# Shaping a nanobody against a Paenibacillus DUF1292 protein

The target is a DUF1292 domain-containing protein from Paenibacillus.

Target sequence: MSVVVTEAAMRRDEEGNYVGRTVFSLEGHAASYEITFFSKKGKEWDYSLSFAGESGSEEQFLELDSRLEEDDDLFDQLLDAALDAEG

Starting nanobody, numbered sequentially along the chain: EVQLVESGGRLVRTGGSLRLSCAASGFTFGISIAGWFRQAPGKEREVVAAIWSSDGYTWHADFVKGRFTISRDNAKNTVYLQMNSLKPEDTAVYYCAASEGEGRRYSFKYWGQGTQVTVSS

Backbone model:
Amino acid sequence: MSVVVTEAAMRRDEEGNYVGRTVFSLEGHAASYEITFFSKKGKEWDYSLSFAGESGSEEQFLELDSRLEEDDDLFDQLLDAALDAEG
Amino acid sequence: EVQLVESGGRLVRTGGSLRLSCAASGFTFGISIAGWFRQAPGKEREVVAAIWSSDGYTWHADFVKGRFTISRDNAKNTVYLQMNSLKPEDTAVYYCAASEGEGRRYSFKYWGQGTQVTVSS
């Protein structure tokens, strides 16, 4: 599945805690998405998925949200985009 | 069943203060992280603040730093957002959301229904 990242950011505080985001689109999906990342010390990650603009297909959203919990490669790709953009 | 219920939203004047509450119930493994999000009409939802259950560490978005404070009362299983120095730009529906579990990763899949905050000039 082809992923196109259009925005990415990550902020780290002085204690090593992270909040970041990646805006992206997927081949075959009607809408673009935003994923927001949250982590203590960069070891465990929680995330929130939303549409990046106009709402798209709820079926596609739920499928993606479920996939993000289990597909390490997809999750890491989106997370690495945000980490590489750390400013 | 898992529930998050927000309360406390109302009309308030510019410069005023307001405290939002989010009562949590029905979680099996407890909350890993809780957060406040907001969405103004015609705008995308945005994260306002977050609090980690493990040590109570907090994070606040730059646009609210110094004005808003997230906190938690573990005994009441309730998350708060203290909002000071309110501006008309803070007008939005405020949502409480939470992630459950620990280990690898979990989505913020539990959301409240939202509470309206309106800041008049």

All structures and outcomes here are computed predictions about the interface, and none has been checked by experiment.

## The CDR3 loop

Problem: Does predicted binding go down after the CDR3 mutation G103I?

Solution: Yes, it goes down, and the starting design remains the template. Binder G103 only grazes target E44, but with isoleucine the nanobody cannot be placed reliably. The loop may need glycine's flexibility or small size.

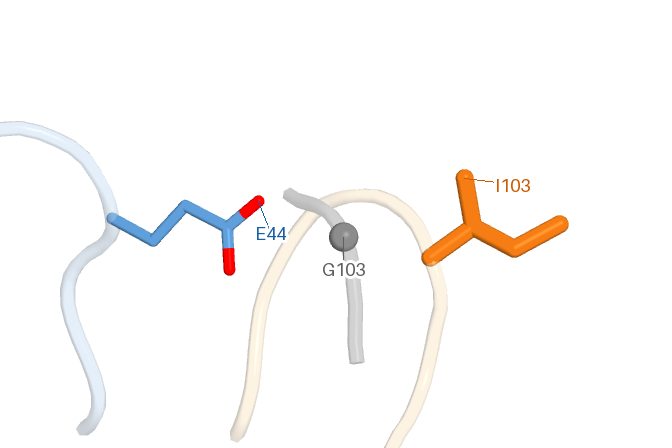
G103I beside target E44, with the old side chain in gray, the new one in orange and target residues in blue. Only one of the repeated predictions is pictured each time, with dashes for its possible hydrogen bonds; only those that persist from model to model count as bonds in the text.

Problem: Does R104S+S107Y make this nanobody a better binder?

Solution: No, it is predicted to be a worse one. In the template, R104 forms a salt bridge with target D72, and S107 rests against target Y47. The mutant has no dependable binding arrangement, so its contacts cannot tell us which mutation is responsible.

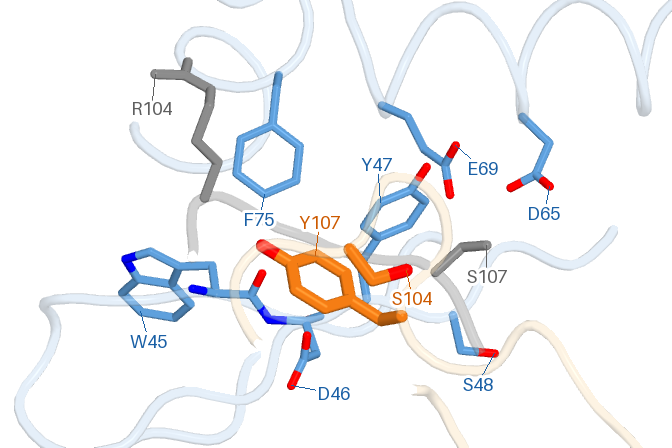
R104S+S107Y laid onto the template's pose, near target residues including Y47, E69 and F75.

Problem: What is the net effect of F108P on binding?

Solution: A predicted loss. Binder F108 lies against target F38, D46, Y47 and S48, and its backbone hydrogen-bonds to that of Y47. Proline has neither an aromatic ring nor a backbone NH, which may explain why no convincing complex emerges.

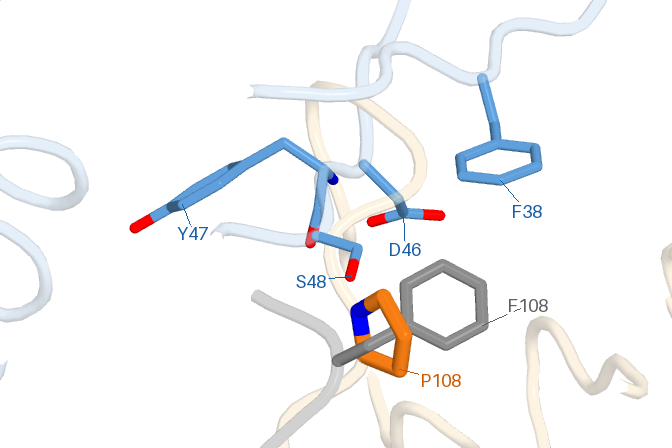
F108P superimposed on the template's pose, with target F38, D46, Y47 and S48.

Problem: Does binding weaken with S107W?

Solution: Yes, it is predicted to weaken. Serine fits against target Y47, whereas tryptophan leaves the nanobody's placement uncertain. The large ring system probably lacks room between binder Y106 and F108, whose backbones hold the loop close to the target.

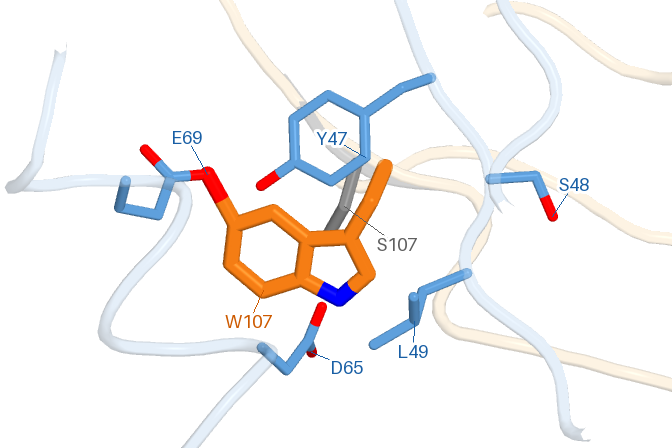
S107W with target Y47, S48, L49, D65 and E69.

## CDR1 and CDR2 on the target's strands

Problem: Does S32Y, in CDR1, give a better binder?

Solution: No, the prediction is worse, and the template is still the starting design. Binder S32 hydrogen-bonds to target D46, while the tyrosine variant yields no trustworthy pose. Tyrosine also has a hydroxyl, but may hold it too far out to serve the same purpose.

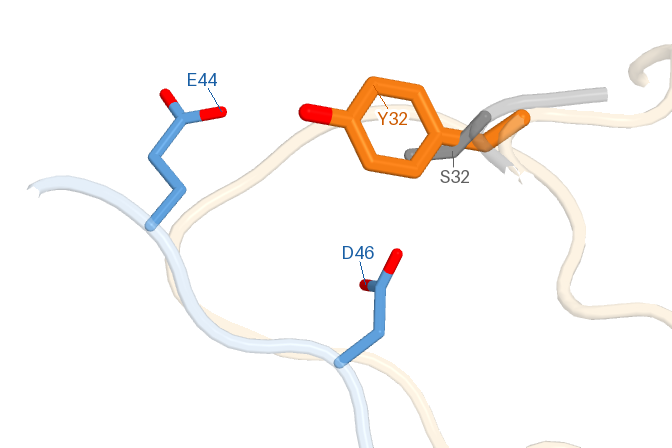
S32Y near target E44 and D46.

Problem: What happens to binding overall when CDR1 takes I33M?

Solution: A large predicted gain, and this design becomes the template. Both isoleucine and methionine touch target F38 and D46. Elsewhere, binder W59 now reaches target F38, and binder Y106 reaches target E44. Flexible, unbranched methionine may let the surfaces settle together more closely, although its unchanged partners do not explain the size of the gain.

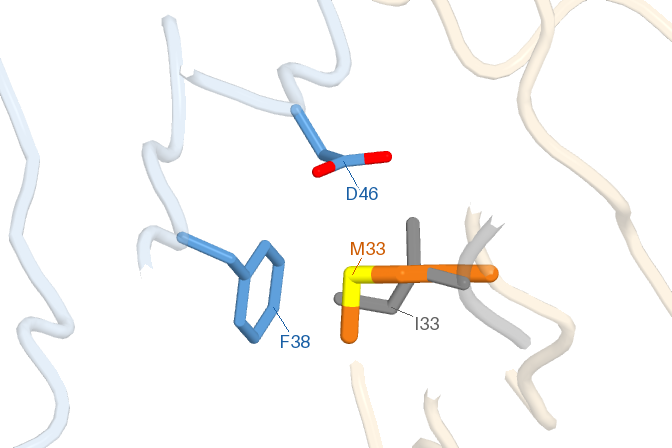
I33M against target F38 and D46.

Problem: Does binding drop after Y57T, in CDR2?

Solution: No, predicted binding rises instead, and T57 joins M33 in the template. The tyrosine hydrogen-bonds to target D13 and leans on E15 and N17. Threonine trades these for a hydrogen bond to target K40, while binder framework residue E44 loses its packing against target G53. A short polar side chain may suit the surroundings of K40 better than a broad ring.

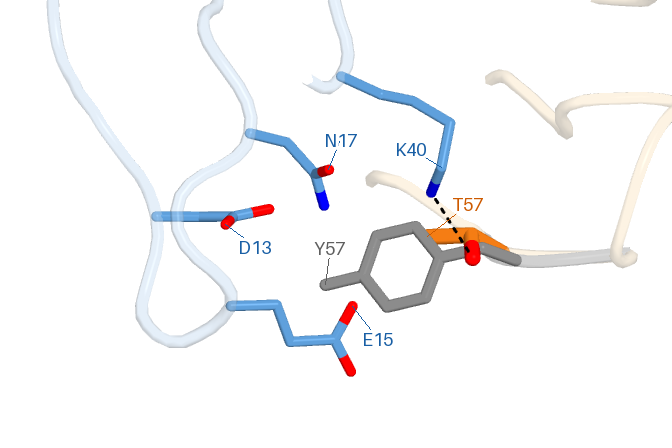
Y57T with target D13, E15, N17 and K40.

Problem: Is the nanobody a better binder with S32R+A50W?

Solution: No, it is predicted to be far worse. R32 replaces serine's hydrogen bond with salt bridges to target E44 and D46. In CDR2, A50 hardly reaches target F38, whereas W50 covers target T36, F37 and F38. These contacts look attractive, but binder W52 loses touch with target N17. The added bulk may unsettle the fit, though neither mutation can be blamed alone.

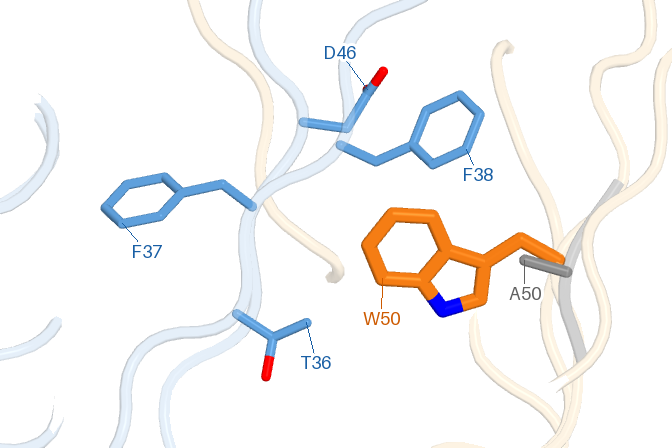
A50W with target T36, F37, F38 and D46.

## Around target K40, D46 and F75

Problem: What is the net effect of adding S32H+R104Y to the template?

Solution: A predicted gain, so the template now carries H32, M33, T57 and Y104. Histidine keeps the hydrogen bond to target D46 and also packs against it. Y104 keeps the backbone bond to target W45, exchanges arginine's salt bridge (to target D76 in the preceding template) for a hydrogen bond to the same residue, and adds contact with target F75.

In CDR2, W52 gains a hydrogen bond to target D46 and S54 gains one to target K40, while T57 shifts from bonding with K40 to resting on it. Binder S107 loses a hydrogen bond to target E69. Both new rings combine polar bonding with packing, which plausibly helps, but their contributions cannot be separated.

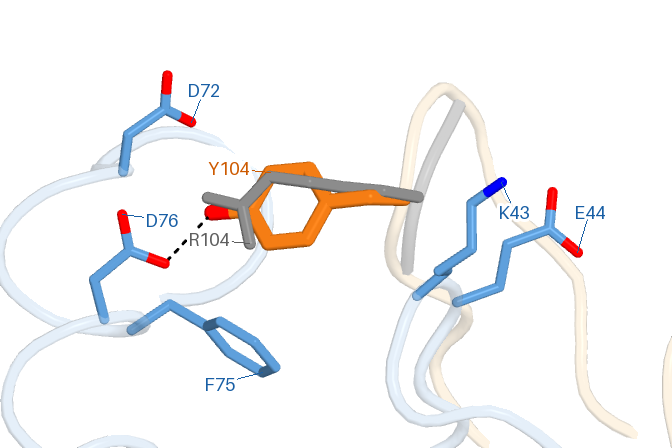
R104Y with target K43, E44, D72, F75 and D76.

Problem: Does binding fall when T57Y+Y104R restores two starting residues?

Solution: Yes, predicted binding falls sharply. Y57 contacts target E15 and N17 instead of K40. R104 keeps the backbone bond and forms a salt bridge with target D76, but gives up F75. The hydrogen bonds from binder W52 and S54 disappear, as does binder R105's packing on target Y47. H32 apparently cannot sustain the improved interface without at least one of T57 and Y104.

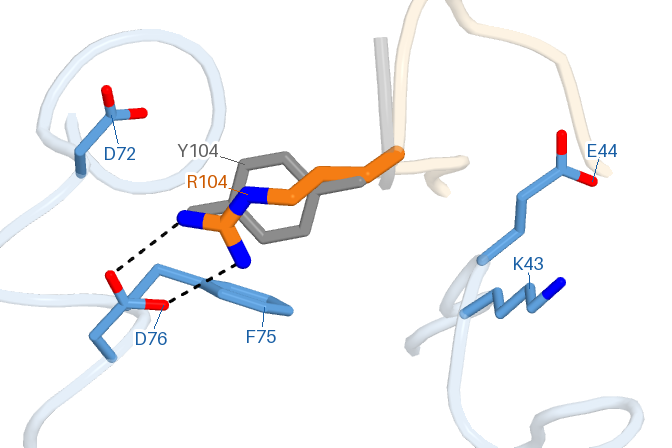
Y104R with target K43, E44, D72, F75 and D76.

Problem: Does T57N+Y106N improve the binder?

Solution: No, the prediction is much worse. N57 hydrogen-bonds to target E15, leaving K40. N106 preserves the backbone bonds to target W45 and Y47 but lacks tyrosine's packing on target E44 and D46. Binder H32 also loses its packing on D46, and W52 and S54 lose their hydrogen bonds, despite new contacts from binder A50 and F108. The missing ring is a plausible cause, though N57 may contribute.

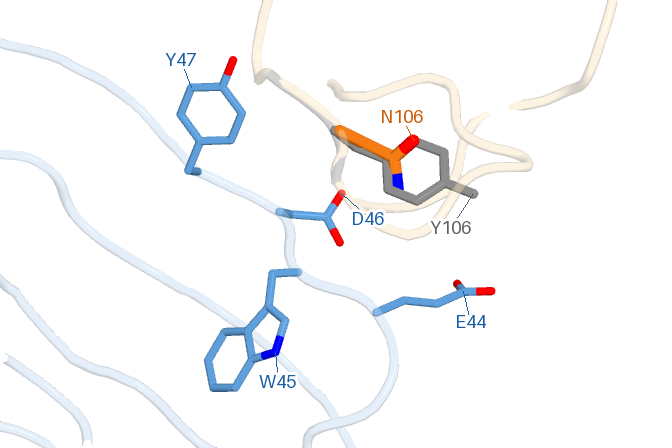
Y106N along target E44, W45, D46 and Y47.

## The edges of CDR1 and CDR2

Problem: What is the net effect of G30S?

Solution: Essentially none is predicted, and the template stays as it is. Neither glycine nor serine makes a lasting target contact from this CDR1 position, so the added hydroxyl seems to have little to help or disturb.

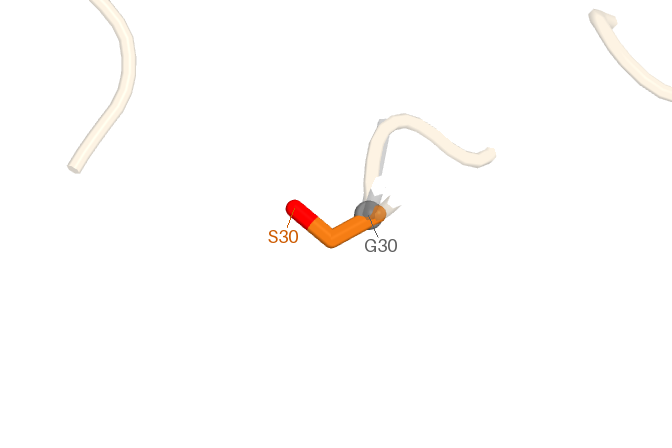
G30S, with no target residue close enough to draw.

Problem: Does binding decline with T58P?

Solution: No, predicted binding stays about level, and the mutation is not carried forward. T58 in CDR2 only brushes target N17, and proline has no regular partner. Binder S54 loses its hydrogen bond to target K40, which suggests that this bond is dispensable.

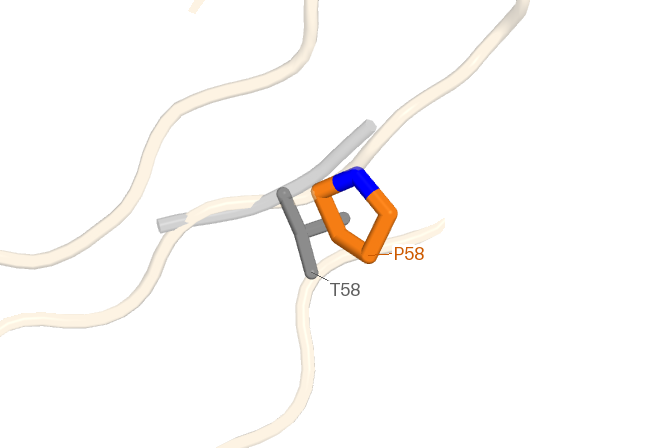
T58P, with no target residue near enough to show.

## CDR3 between the target's strand and helices

Problem: Does M33L+S107R make a better binder?

Solution: No, a worse one is predicted. Leucine touches target F38 and D46, just as methionine does. R107 retains contact with target Y47 and adds salt bridges to D65 and E69 on a target helix, while binder K109 loses its own bridge to E69. Arginine may crowd the site or compete with that lysine, but leucine could share the blame.

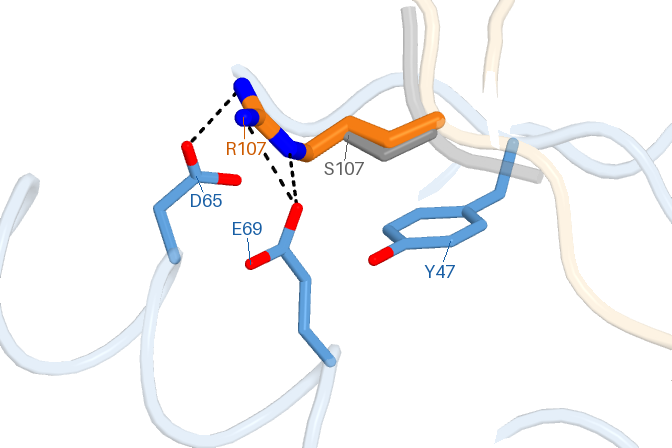
S107R with target Y47, D65 and E69.

Problem: Where does Y104L+K109N leave binding overall?

Solution: At a large predicted loss. L104 keeps the backbone bond to target W45 and touches target E44, but loses tyrosine's contacts with F75 and D76. N109 reduces the salt bridge with target E69 to a hydrogen bond, and binder W52 loses its bond to target D46. Both mutations seem to loosen the hold on the target's acidic helices, and either could dominate.

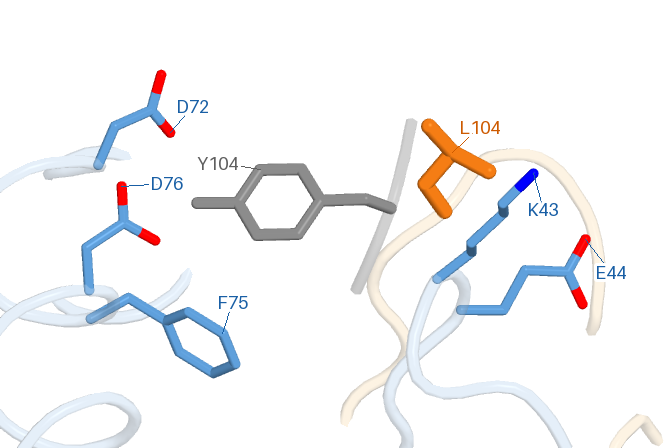
Y104L with target K43, E44, D72, F75 and D76.

Problem: Does binding go down with S99N?

Solution: Yes, steeply in the prediction. Serine and asparagine both hydrogen-bond to target D46, so the local contact does not explain it. Farther away, binder E44 loses its bond to the backbone of target G53, and binder S54 and T57 lose contacts with target K40. The longer side chain may shift how the nanobody sits.

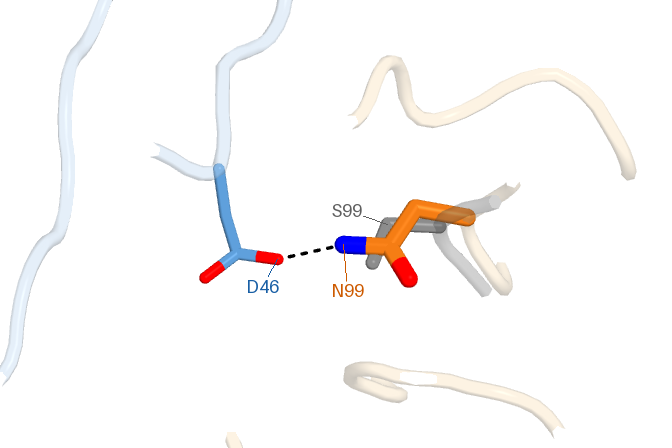
S99N beside target D46.

Problem: Is the Y106D variant a better binder?

Solution: No, it is predicted to be far worse. The backbone bonds to target W45 and Y47 survive, but the ring's packing on target E44 and D46 gives way to a negative charge near D46. Binder H32's packing and W52's hydrogen bond there vanish, as does binder E44's bond to target G53, although T57 gains a bond to target K40. Lost ring packing fits both this result and the design containing Y106N, with repulsion a likely extra cost here.

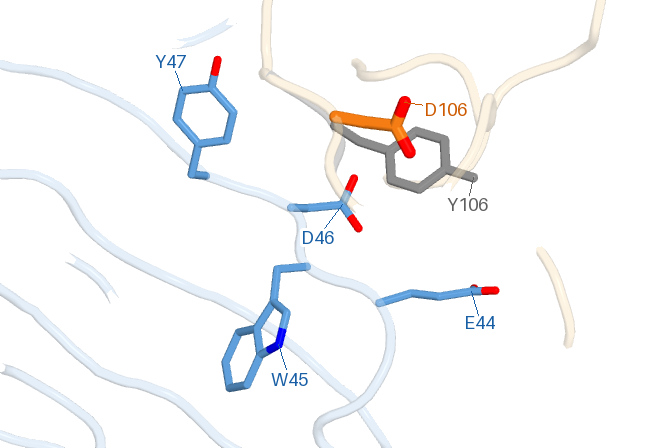
Y106D along target E44, W45, D46 and Y47.

Problem: What is the net effect when the template takes S107I?

Solution: A large loss in predicted binding. Isoleucine touches target Y47 as serine does, but binder K109 loses its salt bridge to target E69, and binder W52 and S54 lose their hydrogen bonds. A bulky, branched hydrocarbon may fit poorly beside the acidic helix.

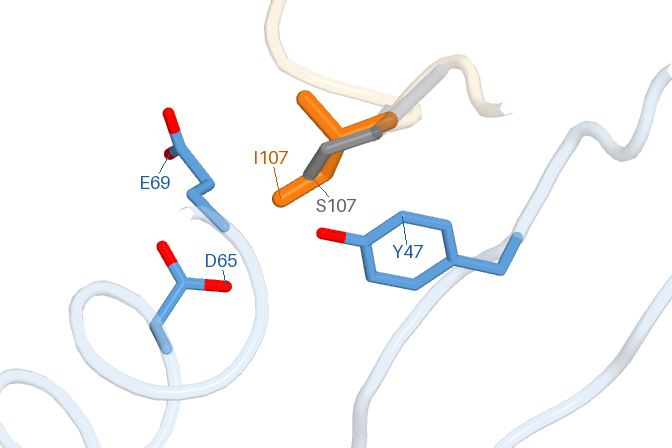
S107I with target Y47, D65 and E69.

Problem: Does binding decrease with S107V?

Solution: Yes, predicted binding decreases, though less than with isoleucine. Valine keeps the contact with target Y47 and also presses on E69, while binder W52 loses its bond to target D46. Every replacement tried here is larger than serine, which suggests that space is tight.

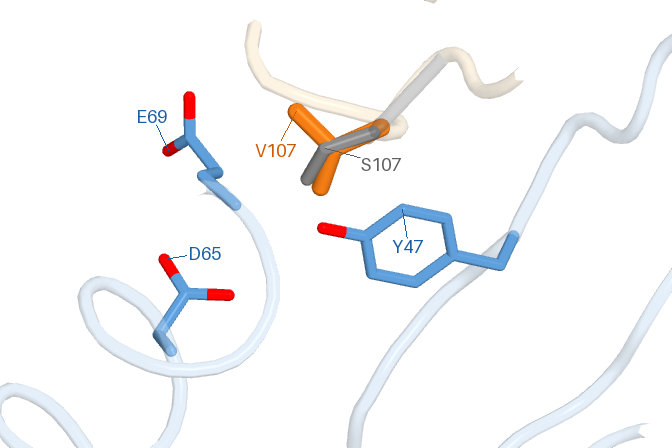
S107V with target Y47, D65 and E69.

## What this target wants from a binder

The best design is S32H+I33M+Y57T+R104Y. Its interface is predicted with confidence, and its expected binding is far better than that of the starting nanobody.

Final sequence: EVQLVESGGRLVRTGGSLRLSCAASGFTFGIHMAGWFRQAPGKEREVVAAIWSSDGTTWHADFVKGRFTISRDNAKNTVYLQMNSLKPEDTAVYYCAASEGEGYRYSFKYWGQGTQVTVSS

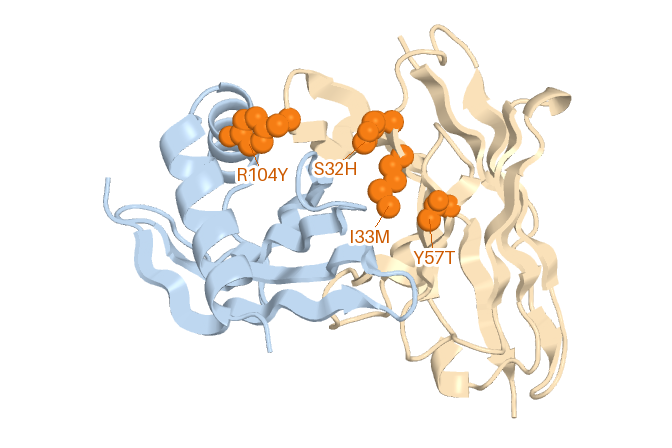
The final complex, with the target in pale blue, the binder in pale orange and the side chains changed by S32H+I33M+Y57T+R104Y as orange spheres.

The predictions favor a CDR3 that pairs its backbone with target W45 and Y47 and lays aromatic side chains alongside. Binder Y104 meets target F75 and D76, Y106 covers target E44 and D46, and F108 sits on target F38 and S48. Positive charges at binder R105 and K109 complement target D72 and E69.

On the target's strands, F38 suits hydrophobic partners: binder M33, V47, W52 and W59. Methionine at 33 is the clearest single gain. Target D46 takes hydrogen bonds from binder H32, W52 and a small S99. Near target K40, the predictions prefer threonine to tyrosine at binder position 57, beside the salt bridge from D55. Binder positions 30 and 58 tolerate the mutations tried.

The predictions argue against enlarging binder G103, S99 or S107, placing tyrosine at 32 or proline at 108, and replacing the ring at 106, particularly with an acid next to target D46. They also caution against adding contacts for their own sake, since designs with new salt bridges or a large ring can fare worse while neighboring contacts are lost.